# Fitting a helical minibinder to a phospholipase A2-like protein

The chosen site on this phospholipase A2-like protein from Rhopilema esculentum poses a problem of mixed chemistry. Aromatic and aliphatic side chains lie among lysines, an arginine and the polar backbone of a loop. A binder has to cover the greasy parts without stranding polar groups or crowding like charges together.

Target sequence: MMIYTLPFQEQVDMALAKPFQSEYIEVKARTSVESKKRKNSLYIYPGTLWCGIEDIADNEDALGRLDDVDSCCRNHDHCDRSVSAHTTKFGYTNEMSTTVSDCECDTTFYNCLKAVTRNENDAKVVGRIYFNFKKMPCLQFSADGTVPTLEHSPKF

Starting design, a 91-residue minibinder: MTERERERRRRRRRRRKLRKFEELVDLILEILPDLGINDPDLEEFATQYIRRKFFRDDDDDDDDFEDFDDDDLIKLLFQILDFFIKYYKNR

Predicted complex (target, then binder):
Amino acid sequence: MMIYTLPFQEQVDMALAKPFQSEYIEVKARTSVESKKRKNSLYIYPGTLWCGIEDIADNEDALGRLDDVDSCCRNHDHCDRSVSAHTTKFGYTNEMSTTVSDCECDTTFYNCLKAVTRNENDAKVVGRIYFNFKKMPCLQFSADGTVPTLEHSPKF
Amino acid sequence: MTERERERRRRRRRRRKLRKFEELVDLILEILPDLGINDPDLEEFATQYIRRKFFRDDDDDDDDFEDFDDDDLIKLLFQILDFFIKYYKNR
């Protein structure tokens, strides 16, 4: 009954108002650390701390409610070899607007998400966003130390 | 650059942005059932929210068609998901 006191379009407009959404999150997280996390929480898959554009974890050991999915994302975020947007590293210049990671990291991430059982549907969503929607390429390194090459992302 | 060349560039940019919009809508329609959200009103909400963002940007500046990147779309997706998960979890 109470959820229908407003027309559906007005409910949509209230949900889309950024200040309203931000105030709701801010009320639940009123520390200075949690205030910084409020700024970034809308870039993170709900229920995780590591699955998104940035992380909101308090420390390297923290995991969100979806800990199986989130551990996959945390491990991926700690990839040893990655090249930030518009930077040069390993002799490769990343001209994309997002970080490109070692193919070993992306393959491990793919397999980690595929192995999730308890939160299987959330793992599917995260995998489809990264591999199917973003279609992120990865850097294939070789043992001979030559400049890495870009490889296509698999379908998830 | 001629006026015809500018018009062809604008049409190409619009087609790319429309394709990105359609991909995001397709993604939403794939994942909502996986999350157990099978409410037609929520599907319509997600579609209208994305469409309003798309049309509002289109009306403001043609040069901004190509600048709406995948991270902006994923942010929009996460905002929609966060709202609906909290809305249904708290009922």

Every structure and outcome here is a computer's prediction, and none comes from a laboratory measurement. Each trial alters the best design so far, called the reference, which is initially the starting design.

## 1. Asp82→Arg and Phe83→Tyr

Do Asp82→Arg and Phe83→Tyr, both in the binder's third helix, make predicted binding better or worse? Neither: it looks about equal.

Asp82 only grazes the target's Pro46, whereas arginine rests against it and hydrogen-bonds to the backbone of target Ser41 and Ile44. Tyrosine sits on target Ala15, as phenylalanine does. The added contacts bring no clear benefit, and the reference stays.

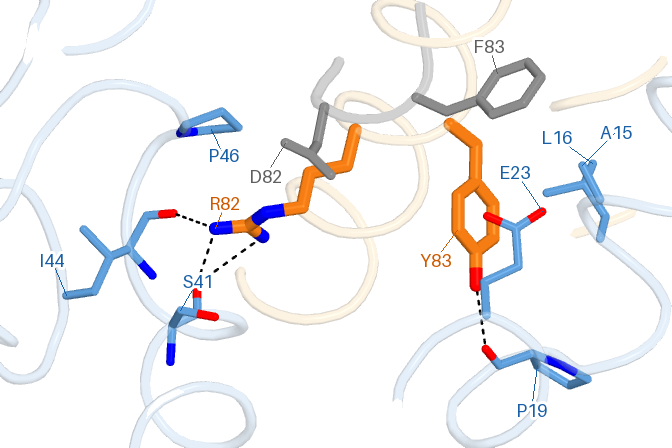
Asp82→Arg and Phe83→Tyr are shown with target residues including Ala15, Ser41, Ile44 and Pro46, with old side chains gray, new ones orange and target residues blue. Here and below, any dashes link polar atoms that lie close in one sampled model; some don't hold up in repeat predictions, and the text doesn't count them.

## 2. Ile85→Pro

With Ile85→Pro in the third helix, would the binder be expected to hold the target more firmly? No, far less firmly.

Ile85 has no steady target contact in the reference, yet the variant has no reliable binding pose. Proline lacks the amide hydrogen needed for helical hydrogen bonding, so it probably distorts a helix that carries much of the interface. The change is dropped.

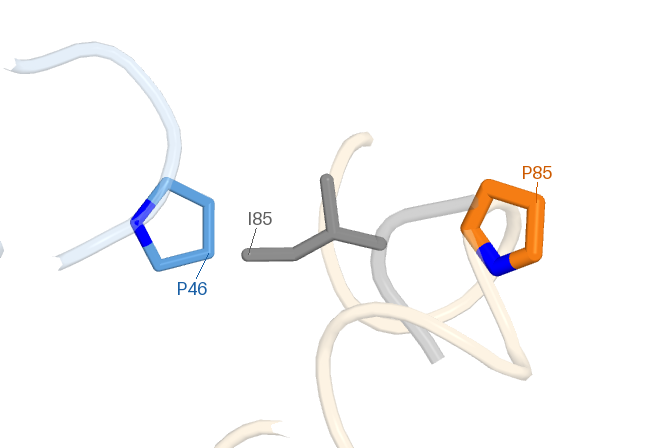
Ile85→Pro is shown with the target's Pro46.

## 3. Phe78→Leu and Arg91→Ala

True or false: a variant with Phe78→Leu and Arg91→Ala is predicted to outperform the reference. False, it is predicted to underperform.

Phe78, in the third helix, lies against the target's Tyr43, Ile44, Tyr45 and Ile129. Arg91, at the binder's tail, just brushes target Tyr4. The variant cannot be placed with confidence. Losing a broad ring from an aromatic pocket is the likelier cause, though the changes are not tested separately. Neither is kept.

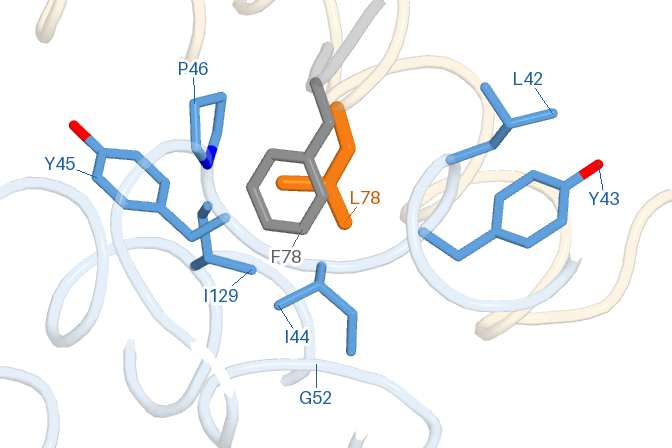
Phe78→Leu is shown with target residues including Tyr43, Ile44, Tyr45 and Ile129.

## 4. Arg14→Gln and Asp82→His

If Arg14→Gln and Asp82→His are made, does predicted binding suffer? No, it improves.

Position 14, in the first helix, has no steady target contact in either form. His82 replaces aspartate's glancing touch with hydrogen bonds to the backbone of target Ser41 and Ile44, and it leans on target Leu42 and Pro46. Nearby, the binder's Lys75, Gln79 and Leu81 gain contacts with target Ile53, Tyr43 and Pro46, respectively.

A compact ring that can donate a hydrogen bond plausibly suits this loop. However, the arginine of trial 1 reaches the same backbone without a gain, and histidine's effect cannot be separated from that of Gln14. Both changes enter the new reference.

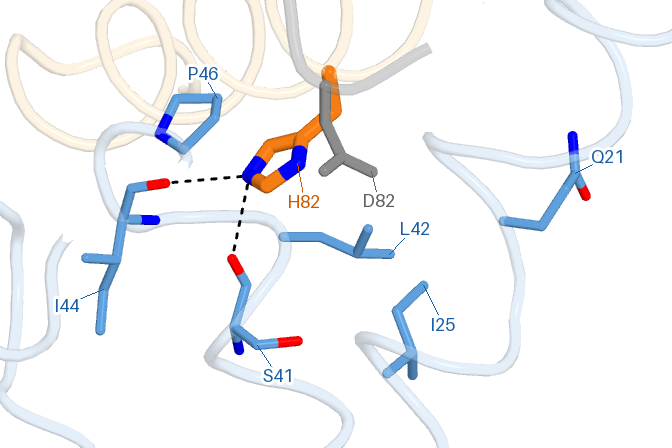
Asp82→His is shown with target residues including Ser41, Leu42, Ile44 and Pro46.

## 5. Arg15→Gln

Does Arg15→Gln leave predicted binding better or worse? Neither: the designs come out about level.

Neither side chain at this first-helix position engages the target steadily, which may be why removing the charge matters so little. The binder's Phe83 picks up a contact with target Leu16, but the reference stands.

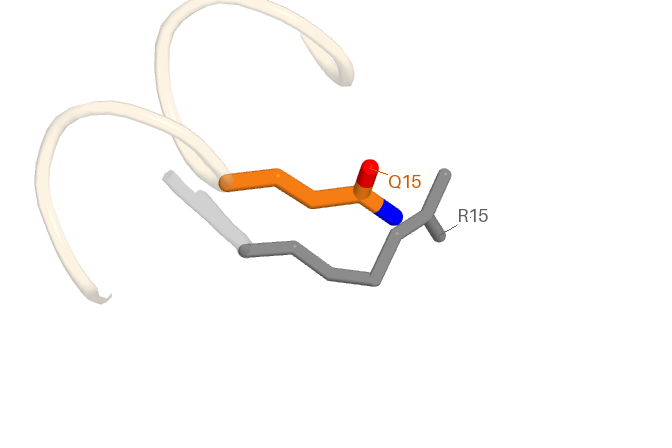
Arg15→Gln is shown, with no target residue near enough to draw.

## 6. Arg52→Asp

Would Arg52→Asp give the binder a firmer predicted grip? No, about as firm as before.

Arg52, in the second helix, lies against the target's Leu16, while the shorter aspartate makes no lasting contact. Since both this loss and a charge reversal are tolerated, the position seems to contribute little. The reference keeps arginine.

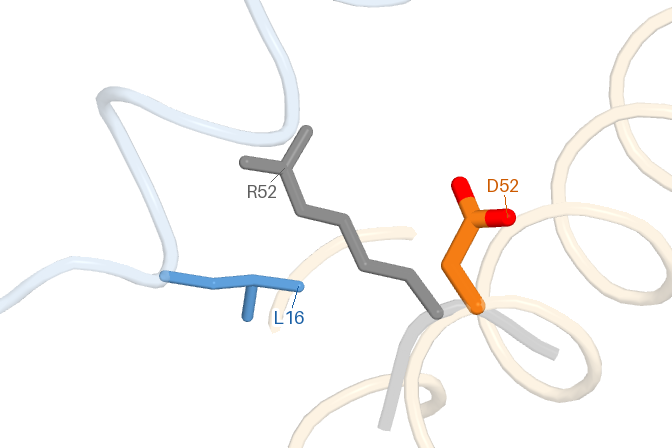
Arg52→Asp is shown with the target's Leu16.

## 7. Lys53→Gln

True or false: the Lys53→Gln variant beats the reference in predicted binding. False, the two roughly tie.

Lys53, also in the second helix, skims the target's Phe20, and glutamine loses that touch. So light a contact probably offers little to lose. The change is not adopted.

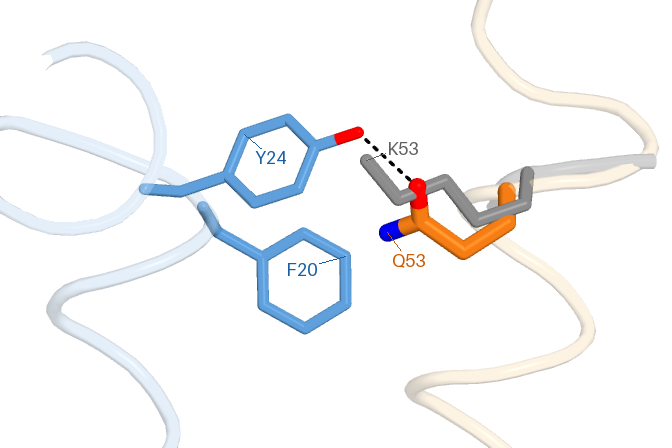
Lys53→Gln is shown with the target's Phe20 and Tyr24, the old binder overlaid on the new pose.

## 8. Leu35→Ala and Asp69→Asn

Is binding expected to suffer with Leu35→Ala and Asp69→Asn? Yes, it is predicted to weaken.

Leu35, in the first helix, covers the target's Val125, a contact alanine does not keep. Asp69, in a loop, grazes target Ser97, and asparagine loses that too. The pose shifts: the binder's Arg52 gains a salt bridge with target Asp13, while binder Leu42 and Leu81 leave target Phe8 and Pro46. Lost hydrophobic packing at position 35 is a reasonable but unisolated explanation. Both changes are discarded.

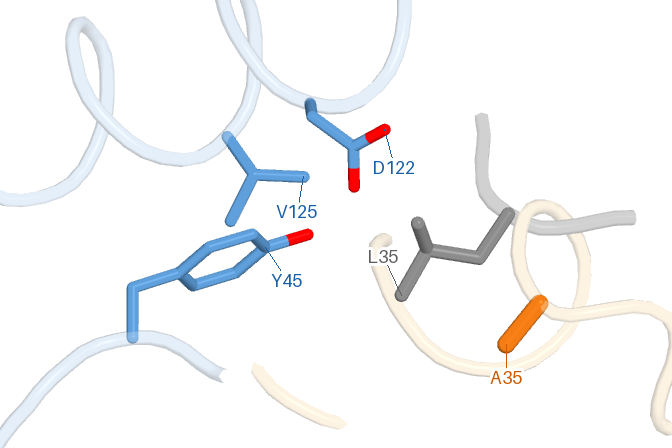
Leu35→Ala is shown with the target's Tyr45, Asp122 and Val125.

## 9. Asp41→Ile

Is predicted binding better or worse after Asp41→Ile? Neither: it is much the same.

Both residues meet the target's Phe8 from the second helix. Isoleucine might seem the better partner for a ring, but the binder's Leu42 loses its own contact with Phe8, and binder Tyr49 trades target Leu16 for Phe20. Packing appears to be rearranged without net benefit, and the reference remains.

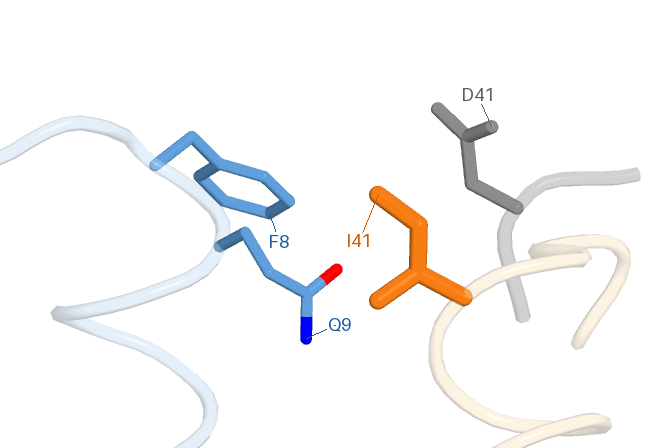
Asp41→Ile is shown with the target's Phe8 and Gln9.

## 10. Glu23→Asp

With Glu23→Asp, would the modelled hold on the target be firmer? No, about as firm.

The change shortens a first-helix side chain while keeping its charge, and either acid only brushes the target's Phe133. The pose shifts, and the binder's Lys89 is no longer close to the like-charged target Arg65, without evident benefit. Glutamate stays.

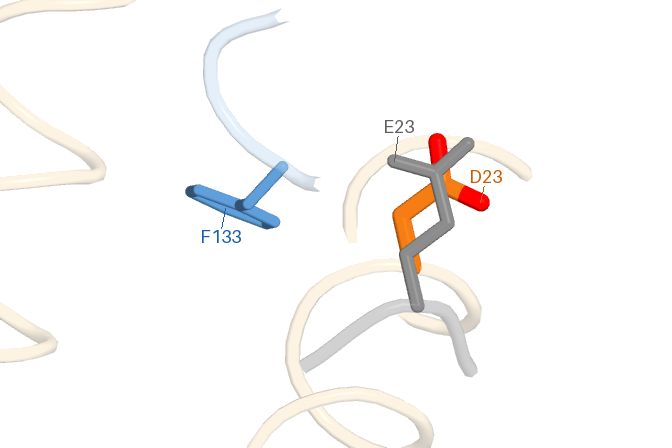
Glu23→Asp is shown with the target's Phe133.

## 11. Leu77→Met

True or false: Leu77→Met is predicted to outperform the reference. True, and by a large margin.

Leu77, in the third helix, contacts the target's Ile129. Methionine keeps that contact and also reaches target Phe133. Its longer, unbranched and flexible chain probably fills the space between them more fully, and its sulfur is a good neighbor for an aromatic ring.

The surroundings adjust too. The binder's Glu23 forms a salt bridge with target Lys135, and binder Asp71 exchanges packing on target Ile53 for a backbone hydrogen bond with Ser97. Binder Leu42 and Leu81 lose touch with target Phe8 and Pro46. This single change accounts for the gain and is carried into the new reference.

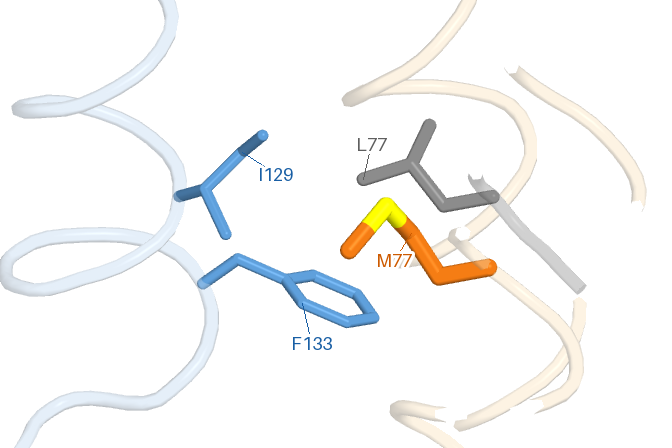
Leu77→Met is shown with the target's Ile129 and Phe133.

## 12. Leu27→Phe and Phe55→Leu

Would Leu27→Phe and Phe55→Leu harm predicted binding? No, it holds steady.

In the first helix, Leu27 touches the target's Phe133, and phenylalanine extends that reach to Arg128 and Ile129. Loop position 55 has no steady target contact either way. The binder's Phe78 gains contact with target Ile129, but binder Ile74 loses Phe133, so the larger ring may merely redistribute the packing. Neither change is retained.

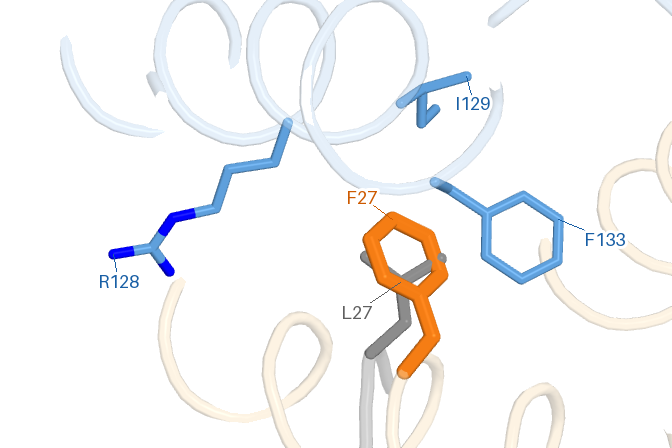
Leu27→Phe is shown with the target's Arg128, Ile129 and Phe133.

## 13. Leu81→Ala

Does Leu81→Ala make the binder better or worse in predicted binding? Far worse.

Leu81 extends from the third helix onto the target's Tyr45. With alanine, no dependable pose emerges. Alanine is comfortable in helices, so the likely problem is the missing hydrophobic bulk against the tyrosine ring. Leucine stays.

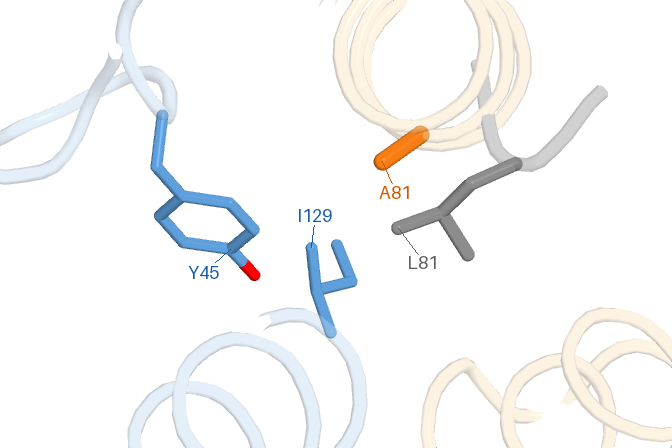
Leu81→Ala is shown with the target's Tyr45 and Ile129.

## 14. Glu30→Arg and Tyr49→Leu

Would Glu30→Arg with Tyr49→Leu be expected to tighten the binder's hold? No, the predicted hold is much weaker.

Glu30, in the first helix, lies along the target's Arg128 and forms a salt bridge with it. Arginine replaces that attraction with neighboring positive charges. In the second helix, Tyr49 grazes target Ala15, while leucine settles on Leu16. The binder's Gln48 and His82 also gain contacts with target Phe8 and Leu42. Repulsion is the most plausible cause of the decline, although neither change is tested alone. Both are dropped.

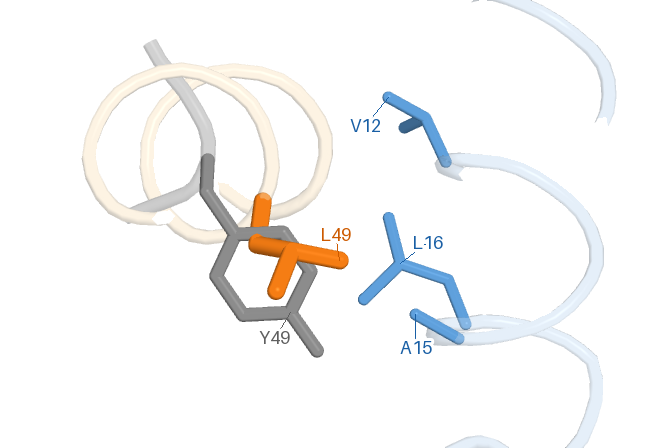
Tyr49→Leu is shown with the target's Val12, Ala15 and Leu16.

## 15. Leu81→Ile

True or false: the Leu81→Ile variant surpasses the reference in predicted binding. False, it falls short.

Isoleucine still meets the target's Tyr45. The binder's Leu27 and Glu30 even gain contacts with target Arg128, and binder Leu42 regains target Phe8, so the contacts do not explain the decline. Isoleucine branches closer to the backbone, which may suit the helix or the pocket less well. Together with the alanine result, this suggests that both size and shape matter here. The reference keeps leucine.

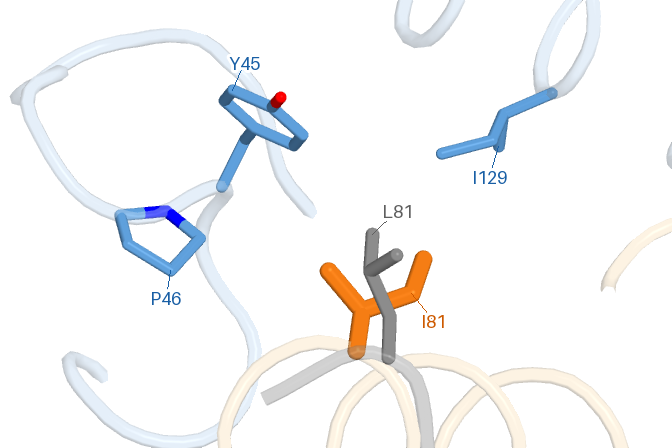
Leu81→Ile is shown with the target's Tyr45, Pro46 and Ile129.

## What this target wants from a binder

The best design is that of trial 11. It carries Arg14→Gln, Leu77→Met and Asp82→His, and is predicted to bind far better than the starting design, with a confidently modelled interface.

Final sequence: MTERERERRRRRRQRRKLRKFEELVDLILEILPDLGINDPDLEEFATQYIRRKFFRDDDDDDDDFEDFDDDDLIKLMFQILHFFIKYYKNR

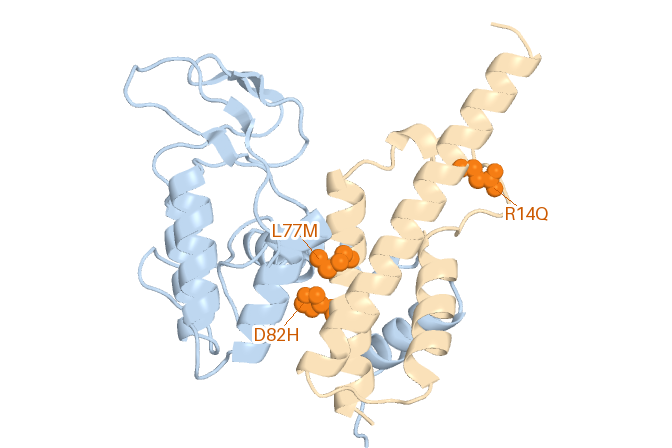
The final complex is shown with the target pale blue, the binder pale orange and the side chains that differ from the start as orange spheres.

The predictions favor an interface carried by the binder's first and third helices. Binder Leu24, Leu27, Leu73, Ile74 and Met77 surround the target's Phe133, with flexible methionine spanning Ile129 and Phe133 as the clearest gain. Binder Ile31 and Leu35 supply aliphatic cover for target Val125.

Against the target's loop from Leu42 to Pro46, the predictions favor leucine at binder position 81 and, less certainly, an aromatic ring at 78 and histidine at 82 for backbone hydrogen bonding. Around the hydrophobic patch, the preferred design uses acids: binder Glu30 and Asp34 pair with target Arg128, and binder Glu23 with target Lys135.

The changes to avoid, as modelled, are proline in the third helix and alanine or isoleucine at binder position 81. Paired changes also caution against shrinking binder Phe78 or Leu35, or placing a positive charge opposite target Arg128. Individual changes at binder positions 41, 52 and 53 make little predicted difference, suggesting that the second helix offers more freedom.